The target is a winged helix-turn-helix domain from Archaea, a fold best known for binding DNA. Its sequence is: MHDYSDEELKAHMLYKLARKNRWGGKHTELINVRSALPKEQRHHAERLAKELADAGFLTWLKKTGQIHVSLQSGRRQEIVGFVEKYLGKQYW

The binder is an antibody Fv, a paired heavy and light variable domain. The starting sequences are: VH: QVQLQETGGGLVQPGGSMKISCVTSGFSSDNTAVSWVRQSPGKGLEWVAEIVNKNSVETTYYAPSVKGRFTVSRDDSQNMVYLQMNNLRAEDTGIYYCAQINPKKKSMDYWGQGTTVTVSS VL: DIVLTQTPLTLPVSPGQRATISCRASQSLKVPDKNLLNWYQQKPGQPPKLLVHAASKLASGVPARFSGSGSGTDFTLTIHPVEPEDFATYYCQQAFGLSITFGGGTKLEIK

Structure prediction before any mutation:
Amino acid sequence: MHDYSDEELKAHMLYKLARKNRWGGKHTELINVRSALPKEQRHHAERLAKELADAGFLTWLKKTGQIHVSLQSGRRQEIVGFVEKYLGKQYW
Amino acid sequence: QVQLQETGGGLVQPGGSMKISCVTSGFSSDNTAVSWVRQSPGKGLEWVAEIVNKNSVETTYYAPSVKGRFTVSRDDSQNMVYLQMNNLRAEDTGIYYCAQINPKKKSMDYWGQGTTVTVSS
Amino acid sequence: DIVLTQTPLTLPVSPGQRATISCRASQSLKVPDKNLLNWYQQKPGQPPKLLVHAASKLASGVPARFSGSGSGTDFTLTIHPVEPEDFATYYCQQAFGLSITFGGGTKLEIK
């Protein structure tokens, strides 16, 4: 059973997007990012993605019935720093 | 089969320069992180420098003891990692190992045999 | 930099006995699901060899008499029973920081 903090969950979501090279216009459906979270915490994904977008880390694109996200290209250093703060050094 | 081999060590005077090399094989170098770790005679291990893949914000990292004096680089076409050492000091003397980092384990899974650098008058 | 303090510096043991080596980190090495602490063995004239990663996971080919434990800032490597080939120097290493650091080493000696 996992009980990660909001910050740890956000770090996992950002990490998955970066690993899949989803920067700027390279959007992906939020459902693909949701799977980065433990099964019992996946229901937080939309709220956390919105908080990340409000903080300026994600783009947010709503198509008919679907949310698409990508990493803000101009915030790469801050995004990597956030991930490494909570998940440690990464070998991207 | 992953293999690493260091070359280029030898005797150098204080204030001098030396470039040592690490030949890598058995793994794709453009997604591989390689660290340099040194060991003074009869002493412990000291991490020195590292080169990581291009997807990182920073591609190179340095211990404070060598920052500004050492430069790590790679030539992926030749499967080579280099350590350029400038303004060498007596305390830089030791065996220099290159080690390949497993990105999932975040551990140094494969090591070369080492090359000896001696900084002496 | 994250400082790793190993104790003891030298550990005399007889074959067949238990050896316990401690590593203390100056900050927590815990991340979700794991602790970013590795252990290496080094014999004279040889490079280090990975024994344990993620504090407790044995590397391939490492005998079950080796075990790693601990979390956060306090970690141990245990060898039981100690075999003659285990007399060597052991190092912990943290993988959390952007700069990698090692502990000072523990020399396991025959008693």
């Amino acid at each position: 059973m996992h009980d990660y903090s909001d910050e740890e969950l956000k770090a996992h979501m950002l990490y998955k997007l970066a690993r899949k090279n989803r920067w700027g216009g390279k959007h992906t459906e939020l459902i693909n990012v949701r799977s980065a979270l433990p099964k019992e915490q996946r229901h937080h994904a939309e709220r956390l993605a919105k908080e990340l977008a409000d903080a300026g880390f994600l783009t947010w694109l709503k198509k008919t019935g679907q949310i698409h996200v990508s990493l803000q290209s101009g915030r790469r250093q801050e995004i990597v720093g956030f991930v490494e703060k909570y998940l440690g050094k990464q070998y991207w | 089969q992953v293999q690493l081999q260091e070359t280029g060590g030898g005797l150098v005077q204080p204030g001098g320069s030396m470039k040592i090399s690490c030949v890598t094989s058995g793994f794709s170098s453009d997604n591989t992180a390689v660290s340099w770790v040194r060991q003074s005679p009869g002493k412990g291990l000291e991490w020195v420098a590292e080169i990581v893949n291009k997807n990182s914000v920073e591609t190179t990292y340095y211990a404070p003891s060598v920052k500004g004096r050492f430069t790590v680089s790679r030539d992926d076409s030749q499967n080579m990692v280099y350590l350029q050492m400038n303004n060498l000091r007596a305390e830089d003397t030791g065996i220099y190992y290159c080690a390949q980092i497993n990105p999932k384990k975040k551990s140094m899974d494969y090591w070369g045999q080492g090359t000896t650098v001696t900084v002496s008058s | 930099d994250i400082v790793l303090t190993q104790t003891p510096l030298t550990l005399p043991v007889s074959p067949g006995q238990r050896a316990t080596i401690s590593c203390r980190a100056s900050q927590s090495l815990k991340v979700p699901d794991k602790n970013l602490l590795n252990w290496y063995q080094q014999k004279p004239g040889q490079p280090p060899k990975l024994l344990v990663h993620a504090a407790s996971k044995l590397a391939s080919g490492v005998p079950a008499r080796f075990s790693g434990s601990g979390s956060g800032t306090d970690f141990t490597l245990t060898i039981h029973p100690v075999e003659p080939e285990d007399f060597a120097t052991y190092y912990c290493q943290q993988a959390f920081g952007l700069s990698i650091t090692f502990g000072g080493g523990t020399k396991l000696e025959i008693k």

H: marks heavy-chain residues and L: light-chain residues; residues without a prefix belong to the target. Antibody numbering simply counts along each chain. Every structure and every outcome below was computed, and none was measured.

The starting design sat on the target's C-terminal end. Tyr91 lay among H:Ala33, H:Val52, H:Ile101, H:Pro103 and H:Lys106. H:Glu50 formed a salt bridge with Lys89. The light chain covered Leu87 with L:Val31 and L:Pro32, and reached Lys89 through L:Phe96 and L:Leu98. In each trial, mutations were made to the parent sequence, meaning the best design so far.

## Trial 1: H:K106R + L:I100W

H:Lys106, in CDR-H3, hydrogen-bonded to the backbone of Lys89 and to Gln90, and lay against Tyr91. L:Ile100, in CDR-L3, only grazed Tyr91.

Due to H:K106R + L:I100W, the interaction was predicted to be badly undermined, so the parent sequence was kept. H:Arg106 gained a hydrogen bond to the backbone of Leu87 but lost its contact with Tyr91, while L:Trp100 touched Lys89 and Tyr91. The bulk of the tryptophan may have disturbed the fit, but the two mutations cannot be separated.

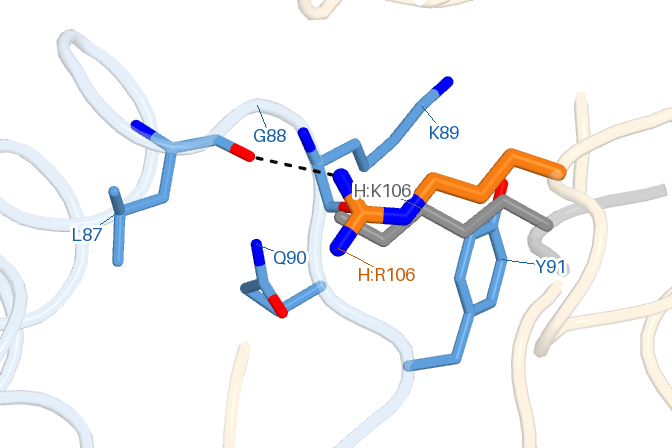
H:K106R beside Leu87, Lys89, Gln90 and Tyr91, with the old side chain in gray, the new one in orange and the target in blue. Only one of the repeated predictions is pictured each time, with dashes for its possible hydrogen bonds; the text follows the consensus of the predictions, so the two can differ.

## Trial 2: L:A95I

L:Ala95, in CDR-L3, made only slight contact with Lys89.

Predicted binding affinity following L:A95I turned out lower, and the parent sequence stayed in place. L:Ile95 reached Tyr91, but L:Leu98 lost its contact with Lys89, and hydrogen bonds from H:Asn55 to Arg76 and from L:Asp33 to His2 disappeared. The larger side chain probably cost its neighbors more than it gained.

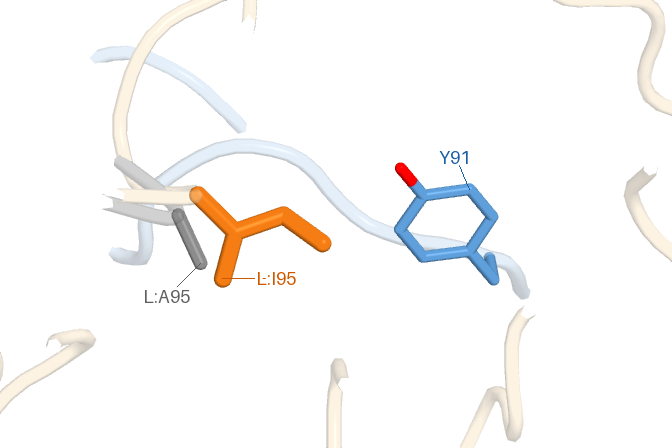
L:A95I beside Tyr91.

## Trial 3: L:F96I

L:Phe96, in CDR-L3, lay against Gly88 and paired backbone to backbone with Lys89.

So, the L:F96I variant versus the parent sequence: the variant was predicted to bind much more weakly, and it was dropped. The backbone pairing survived, but the contact with Gly88 was lost. Isoleucine, smaller and not aromatic, probably filled this space less well.

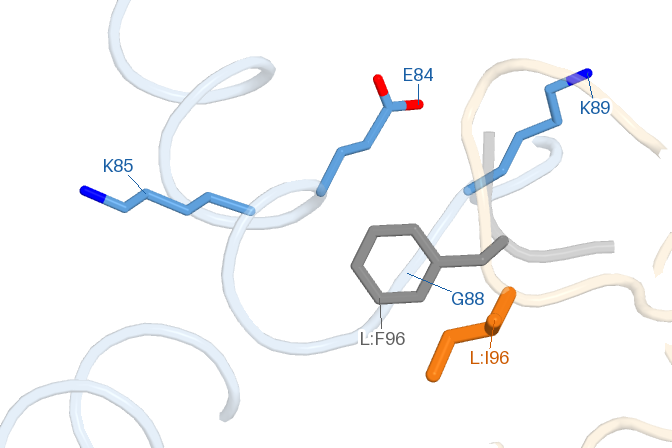
L:F96I near Glu84, Lys85, Gly88 and Lys89.

## Trial 4: H:N53L

H:Asn53, in CDR-H2, brushed Tyr91 and Trp92.

H:N53L on the target: a probable impairment, according to the prediction. The parent sequence was retained. H:Leu53 held no lasting contact with the target, and nearby H:Asn55 lost its backbone hydrogen bond to Arg76. A greasy side chain with no partner on the target probably had little to offer here.

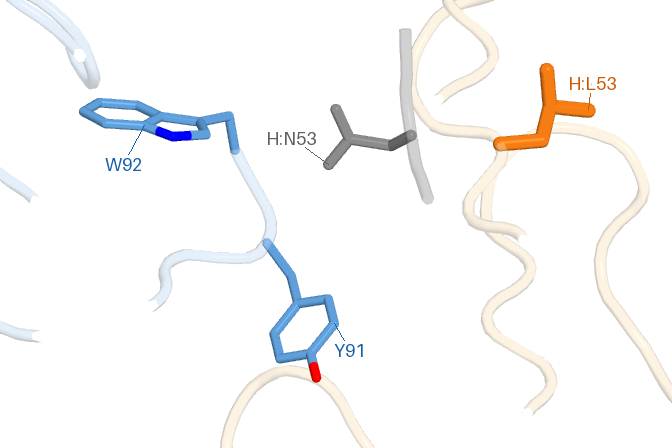
H:N53L near Tyr91 and Trp92.

## Trial 5: L:D33G + L:F96R

L:Asp33, in CDR-L1, hydrogen-bonded to His2 and Tyr4. L:Phe96 was again the residue touching Gly88 and pairing with the backbone of Lys89.

The L:D33G + L:F96R form of the binder was predicted to grip the target more tightly, and it became the new parent sequence. L:Gly33 kept only a faint contact with Tyr4. L:Arg96 preserved the backbone pairing, and its side chain hydrogen-bonded to the backbone of Lys85. That polar contact may explain the gain, though the share owed to each mutation is unknown.

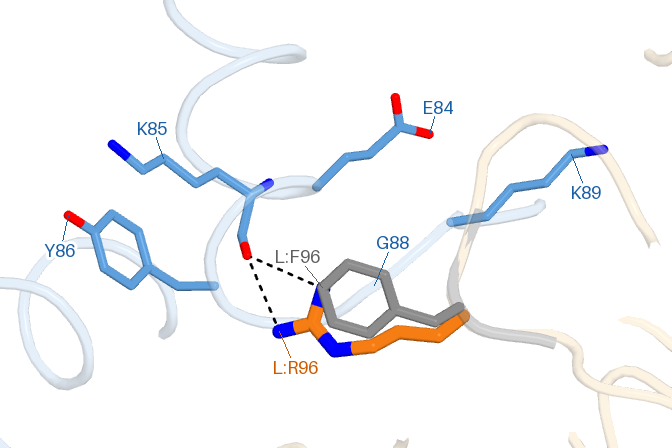
L:F96R near Glu84, Lys85, Tyr86, Gly88 and Lys89.

## Trial 6: L:L98T

L:Leu98, in CDR-L3, gave a backbone hydrogen bond to Lys89 and rested its side chain against the same residue.

Due to L:L98T, the interaction was predicted to be undermined, and the parent sequence was unchanged. The backbone hydrogen bond remained, but the side-chain contact vanished. Threonine, smaller and more polar, probably could not replace leucine's nonpolar surface.

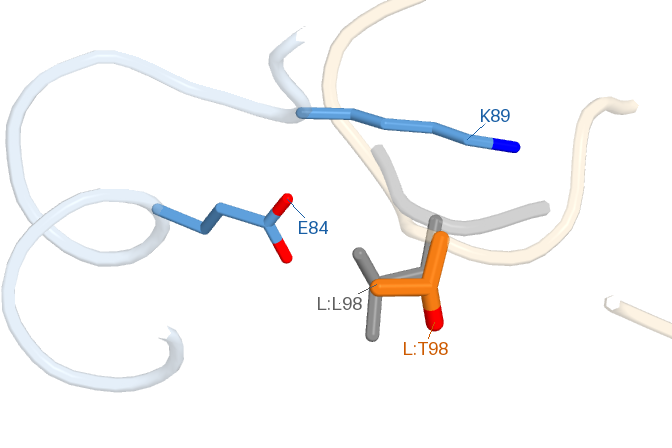
L:L98T near Glu84 and Lys89.

## Trial 7: L:L98Y

The same leucine was replaced by a much larger aromatic residue.

Predicted binding affinity following L:L98Y turned out much lower, so leucine was kept. L:Tyr98 also retained the backbone hydrogen bond while losing the side-chain contact with Lys89, and H:Ala33 came away from Tyr91. Tyrosine was probably too bulky for this spot.

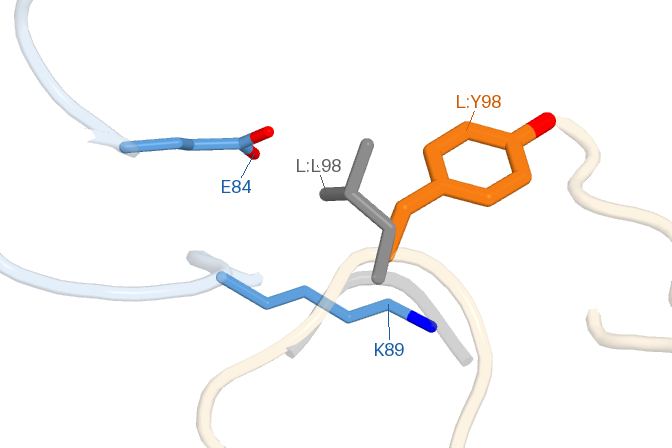
L:L98Y near Glu84 and Lys89.

## Trial 8: H:E50Y + H:N55F

Both residues lie in CDR-H2. H:Glu50 formed a salt bridge with Lys89 and hydrogen-bonded to Tyr91. In the current parent sequence, H:Asn55 hydrogen-bonded to the backbone of Ala18 and to Trp23 and Trp92, and lay against Trp92.

So, the H:E50Y + H:N55F variant versus the parent sequence: the variant was predicted to bind far more weakly, and it was set aside. The model could not place it reliably, so its new contacts cannot be described. Removing the negative charge that faced Lys89 is a plausible cause, but H:N55F may have contributed.

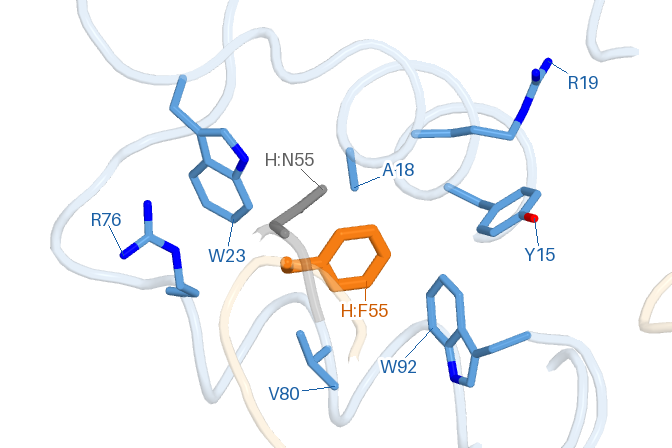
H:N55F in the region of Ala18, Trp23, Arg76, Val80 and Trp92.

## Trial 9: H:N55L

This trial changed H:Asn55 alone, with the same hydrogen bonds to Ala18, Trp23 and Trp92 at stake.

H:N55L on the target: a probable improvement, by prediction, and the variant became the parent sequence. H:Leu55 gave up those hydrogen bonds but settled against Ala18 and Trp92, and its backbone hydrogen-bonded to Arg76. H:Lys54 also came to rest on Trp92. A nonpolar side chain of moderate size probably suited these neighbors.

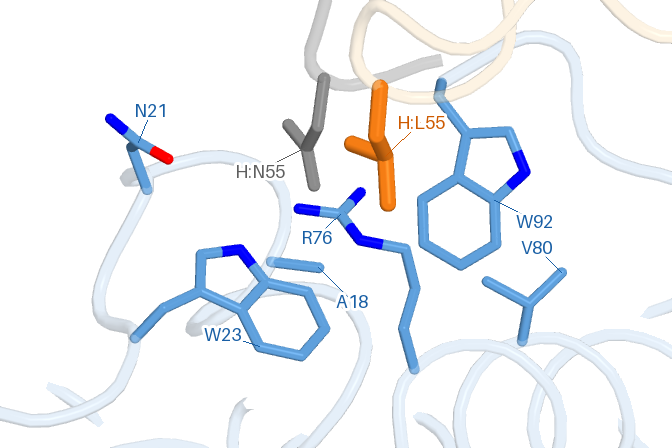
H:N55L near Ala18, Trp23, Arg76, Val80 and Trp92.

## Trial 10: H:K54I + H:L55N

H:Lys54, in CDR-H2, formed a salt bridge with Glu84 and lay on Trp92. H:Leu55 touched Ala18 and Trp92.

The H:K54I + H:L55N form of the binder was predicted to grip the target far less tightly, and the parent sequence remained. H:Ile54 touched Tyr91 and Trp92 but could not form a salt bridge, and H:Asn55 had only a slight contact with Arg19. Losing the charge pair and the leucine contacts together probably hurt.

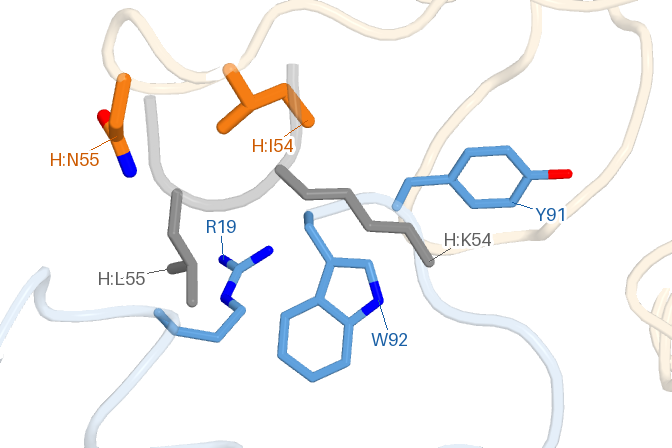
H:K54I + H:L55N near Arg19, Tyr91 and Trp92, with the old binder laid onto the new pose.

## Trial 11: H:L55N + L:P32H

H:Leu55 was paired this time with L:Pro32, in CDR-L1, which touched Tyr4, Glu8, His12 and Leu87.

Due to H:L55N + L:P32H, the interaction was predicted to be severely undermined, and neither mutation was carried forward. H:Asn55 had no stable contact, and L:His32 met only His12, through a hydrogen bond and direct packing. The H:Lys54 salt bridge with Glu84 also went. Lost nonpolar contact at both sites is a likely factor.

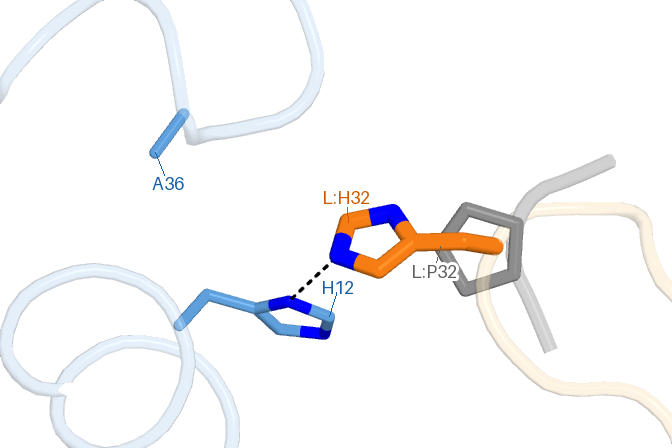
L:P32H near His12 and Ala36, with the old binder laid onto the new pose.

## Trial 12: H:L55F + L:G33F

H:Leu55 was exchanged for an aromatic residue, and L:Gly33, whose backbone hydrogen-bonded to Tyr4, for another.

Predicted binding affinity following H:L55F + L:G33F turned out much lower, so the parent sequence stood. L:Phe33 kept the hydrogen bond and added contacts with Tyr4, His12 and Pro38, yet H:Phe55 only skimmed Arg76. Phenylalanine was probably too large to sit where leucine had.

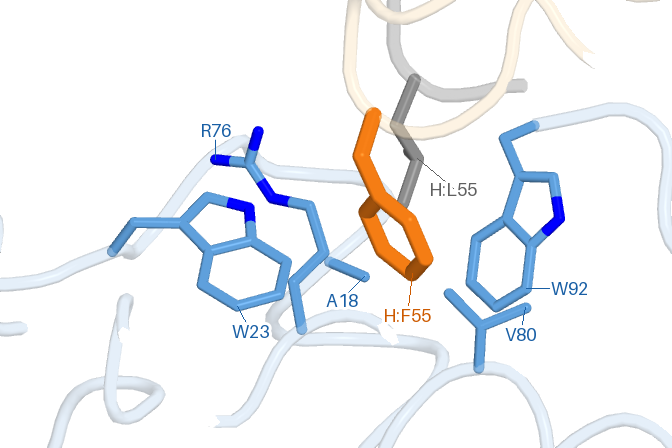
H:L55F near Ala18, Trp23, Arg76, Val80 and Trp92.

## Trial 13: L:P32Y + L:L98I

L:Pro32 touched Tyr4, Glu8, His12 and Leu87, while L:Leu98 held Lys89.

So, the L:P32Y + L:L98I variant versus the parent sequence: the variant was predicted to bind more weakly, and it was not adopted. Both new residues kept their predecessors' contacts. Elsewhere, H:Val52 left Tyr91, H:Leu55 left Ala18, and L:Gly33 lost its hydrogen bond to Tyr4. The local contacts do not explain the result.

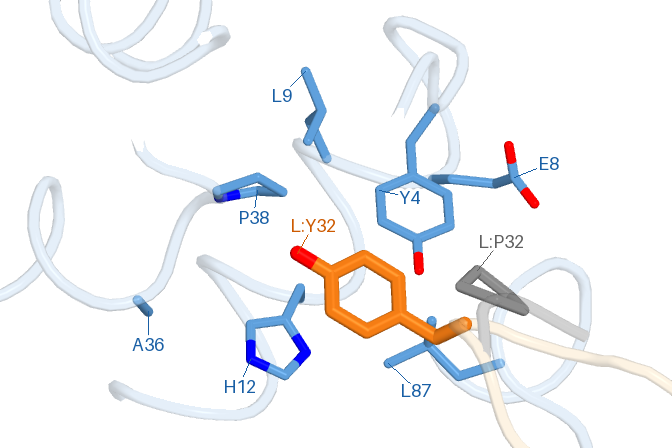
L:P32Y near Tyr4, Glu8, His12, Pro38 and Leu87.

## Trial 14: H:L55N + L:P32F

The leucine on Ala18 and Trp92 and the proline on Tyr4, Glu8, His12 and Leu87 were changed together.

H:L55N + L:P32F on the target: a probable impairment, as modelled, leaving the parent sequence in place. The binder shifted on the target. L:Phe32 gained contacts with Leu9 and Pro38, but H:Asn55 kept only Trp92, and H:Lys54 lost both Glu84 and Trp92. The lost charge pair may have outweighed the added aromatic contact.

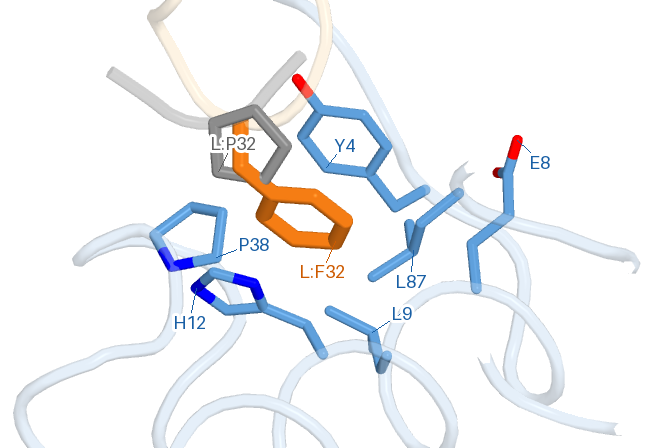
L:P32F near Tyr4, Glu8, Leu9, His12, Pro38 and Leu87, with the old binder laid onto the new pose.

## Trial 15: L:R96M

L:Arg96 hydrogen-bonded through its side chain to the backbone of Lys85, and paired backbone to backbone with Lys89.

The L:R96M form of the binder was predicted to grip the target less tightly, so arginine was kept. L:Met96 held the backbone pairing and touched Gly88, but methionine's side chain could not replace the hydrogen bond to Lys85, which is the likely reason.

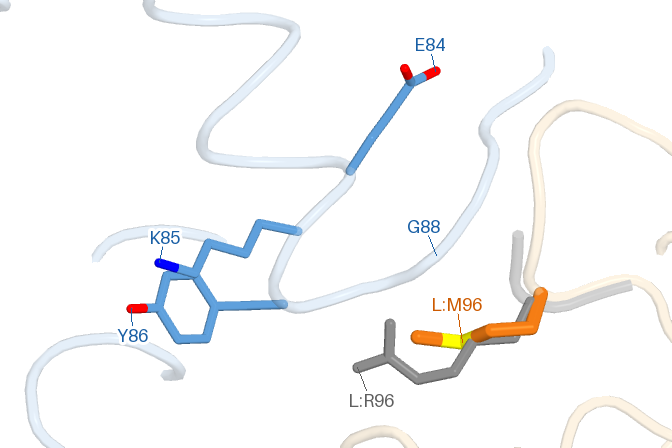
L:R96M near Glu84, Lys85, Tyr86 and Gly88.

## Trial 16: L:G97D

L:Gly97, in CDR-L3, had only marginal contact with Lys89.

Due to L:G97D, the interaction was predicted to be essentially undisturbed, and the parent sequence was kept. L:Asp97 touched Lys89 just as lightly, although H:Val52 lost its contact with Tyr91. The new negative charge probably sat too far from Lys89 to matter much.

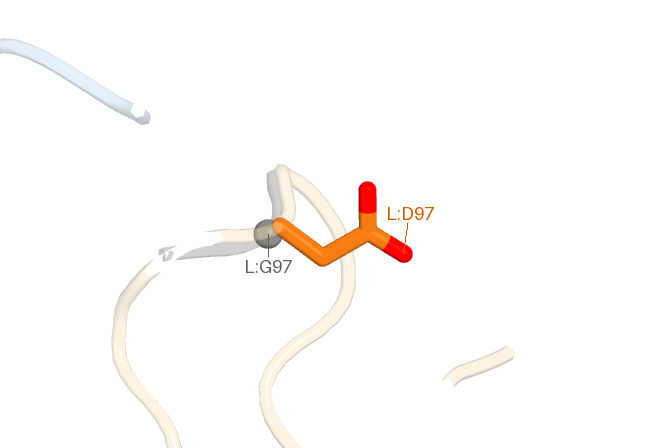
L:G97D, with no target residue close enough to be drawn.

## Trial 17: H:P103W + H:K106N

Both residues lie in CDR-H3. H:Pro103 grazed Tyr91, while H:Lys106 hydrogen-bonded to the backbone of Lys89 and to Gln90.

Predicted binding affinity following H:P103W + H:K106N turned out much lower, and the parent sequence was kept. H:Trp103 gained contacts with Arg19 and Tyr91, but the shorter H:Asn106 lost Gln90. That loss may have contributed, as may the bulk of the tryptophan.

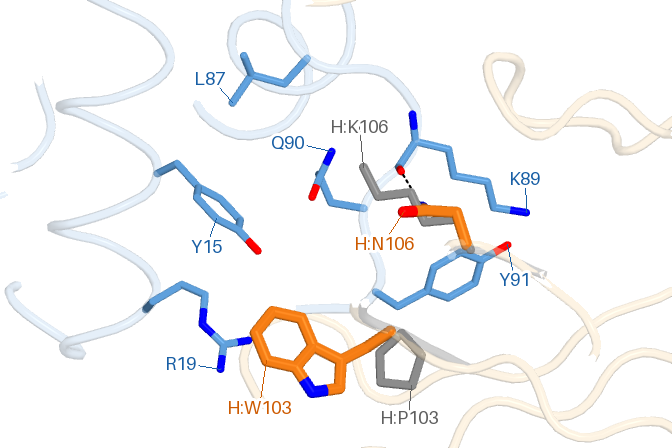
H:P103W + H:K106N near Arg19, Lys89, Gln90 and Tyr91.

## The best design overall

The best design was the one from Trial 9, which carried L:D33G, L:F96R and H:N55L. It was predicted to bind better than the start. Its sequences are: VH: QVQLQETGGGLVQPGGSMKISCVTSGFSSDNTAVSWVRQSPGKGLEWVAEIVNKLSVETTYYAPSVKGRFTVSRDDSQNMVYLQMNNLRAEDTGIYYCAQINPKKKSMDYWGQGTTVTVSS VL: DIVLTQTPLTLPVSPGQRATISCRASQSLKVPGKNLLNWYQQKPGQPPKLLVHAASKLASGVPARFSGSGSGTDFTLTIHPVEPEDFATYYCQQARGLSITFGGGTKLEIK

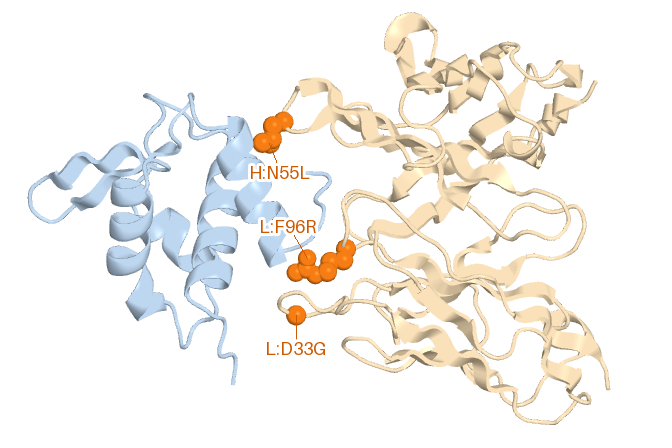
The whole final complex, with the target in pale blue, the binder in pale orange and the side chains that differ from the start as orange spheres.

## What this target wants from a binder

The predictions favor a binder that surrounds Tyr91 and secures the neighboring Lys89. H:Ala33, H:Val52 and H:Ile101 supplied small or nonpolar contacts to Tyr91. H:Glu50 offered Lys89 an opposite charge, and H:Lys54 did the same for Glu84; both were replaced only alongside other mutations, so their separate worth is untested. H:Lys106 is best left alone, with the same caveat.

At H:55, leucine was favored over asparagine when tested alone, while phenylalanine fared badly only in combinations. At L:96, arginine was favored over methionine, and a side chain able to hydrogen-bond to the backbone of Lys85 seems useful. At L:98, leucine outdid threonine and tyrosine, which advises against both polar and bulky replacements. L:Pro32 had no successful substitute, though each was tried with a second mutation.

The predictions also advise against adding nonpolar bulk at H:53 or L:95. L:97 appears tolerant, at least of aspartate. More broadly, new contacts did not guarantee a better prediction: several variants gained some and still fell behind when established ones were lost.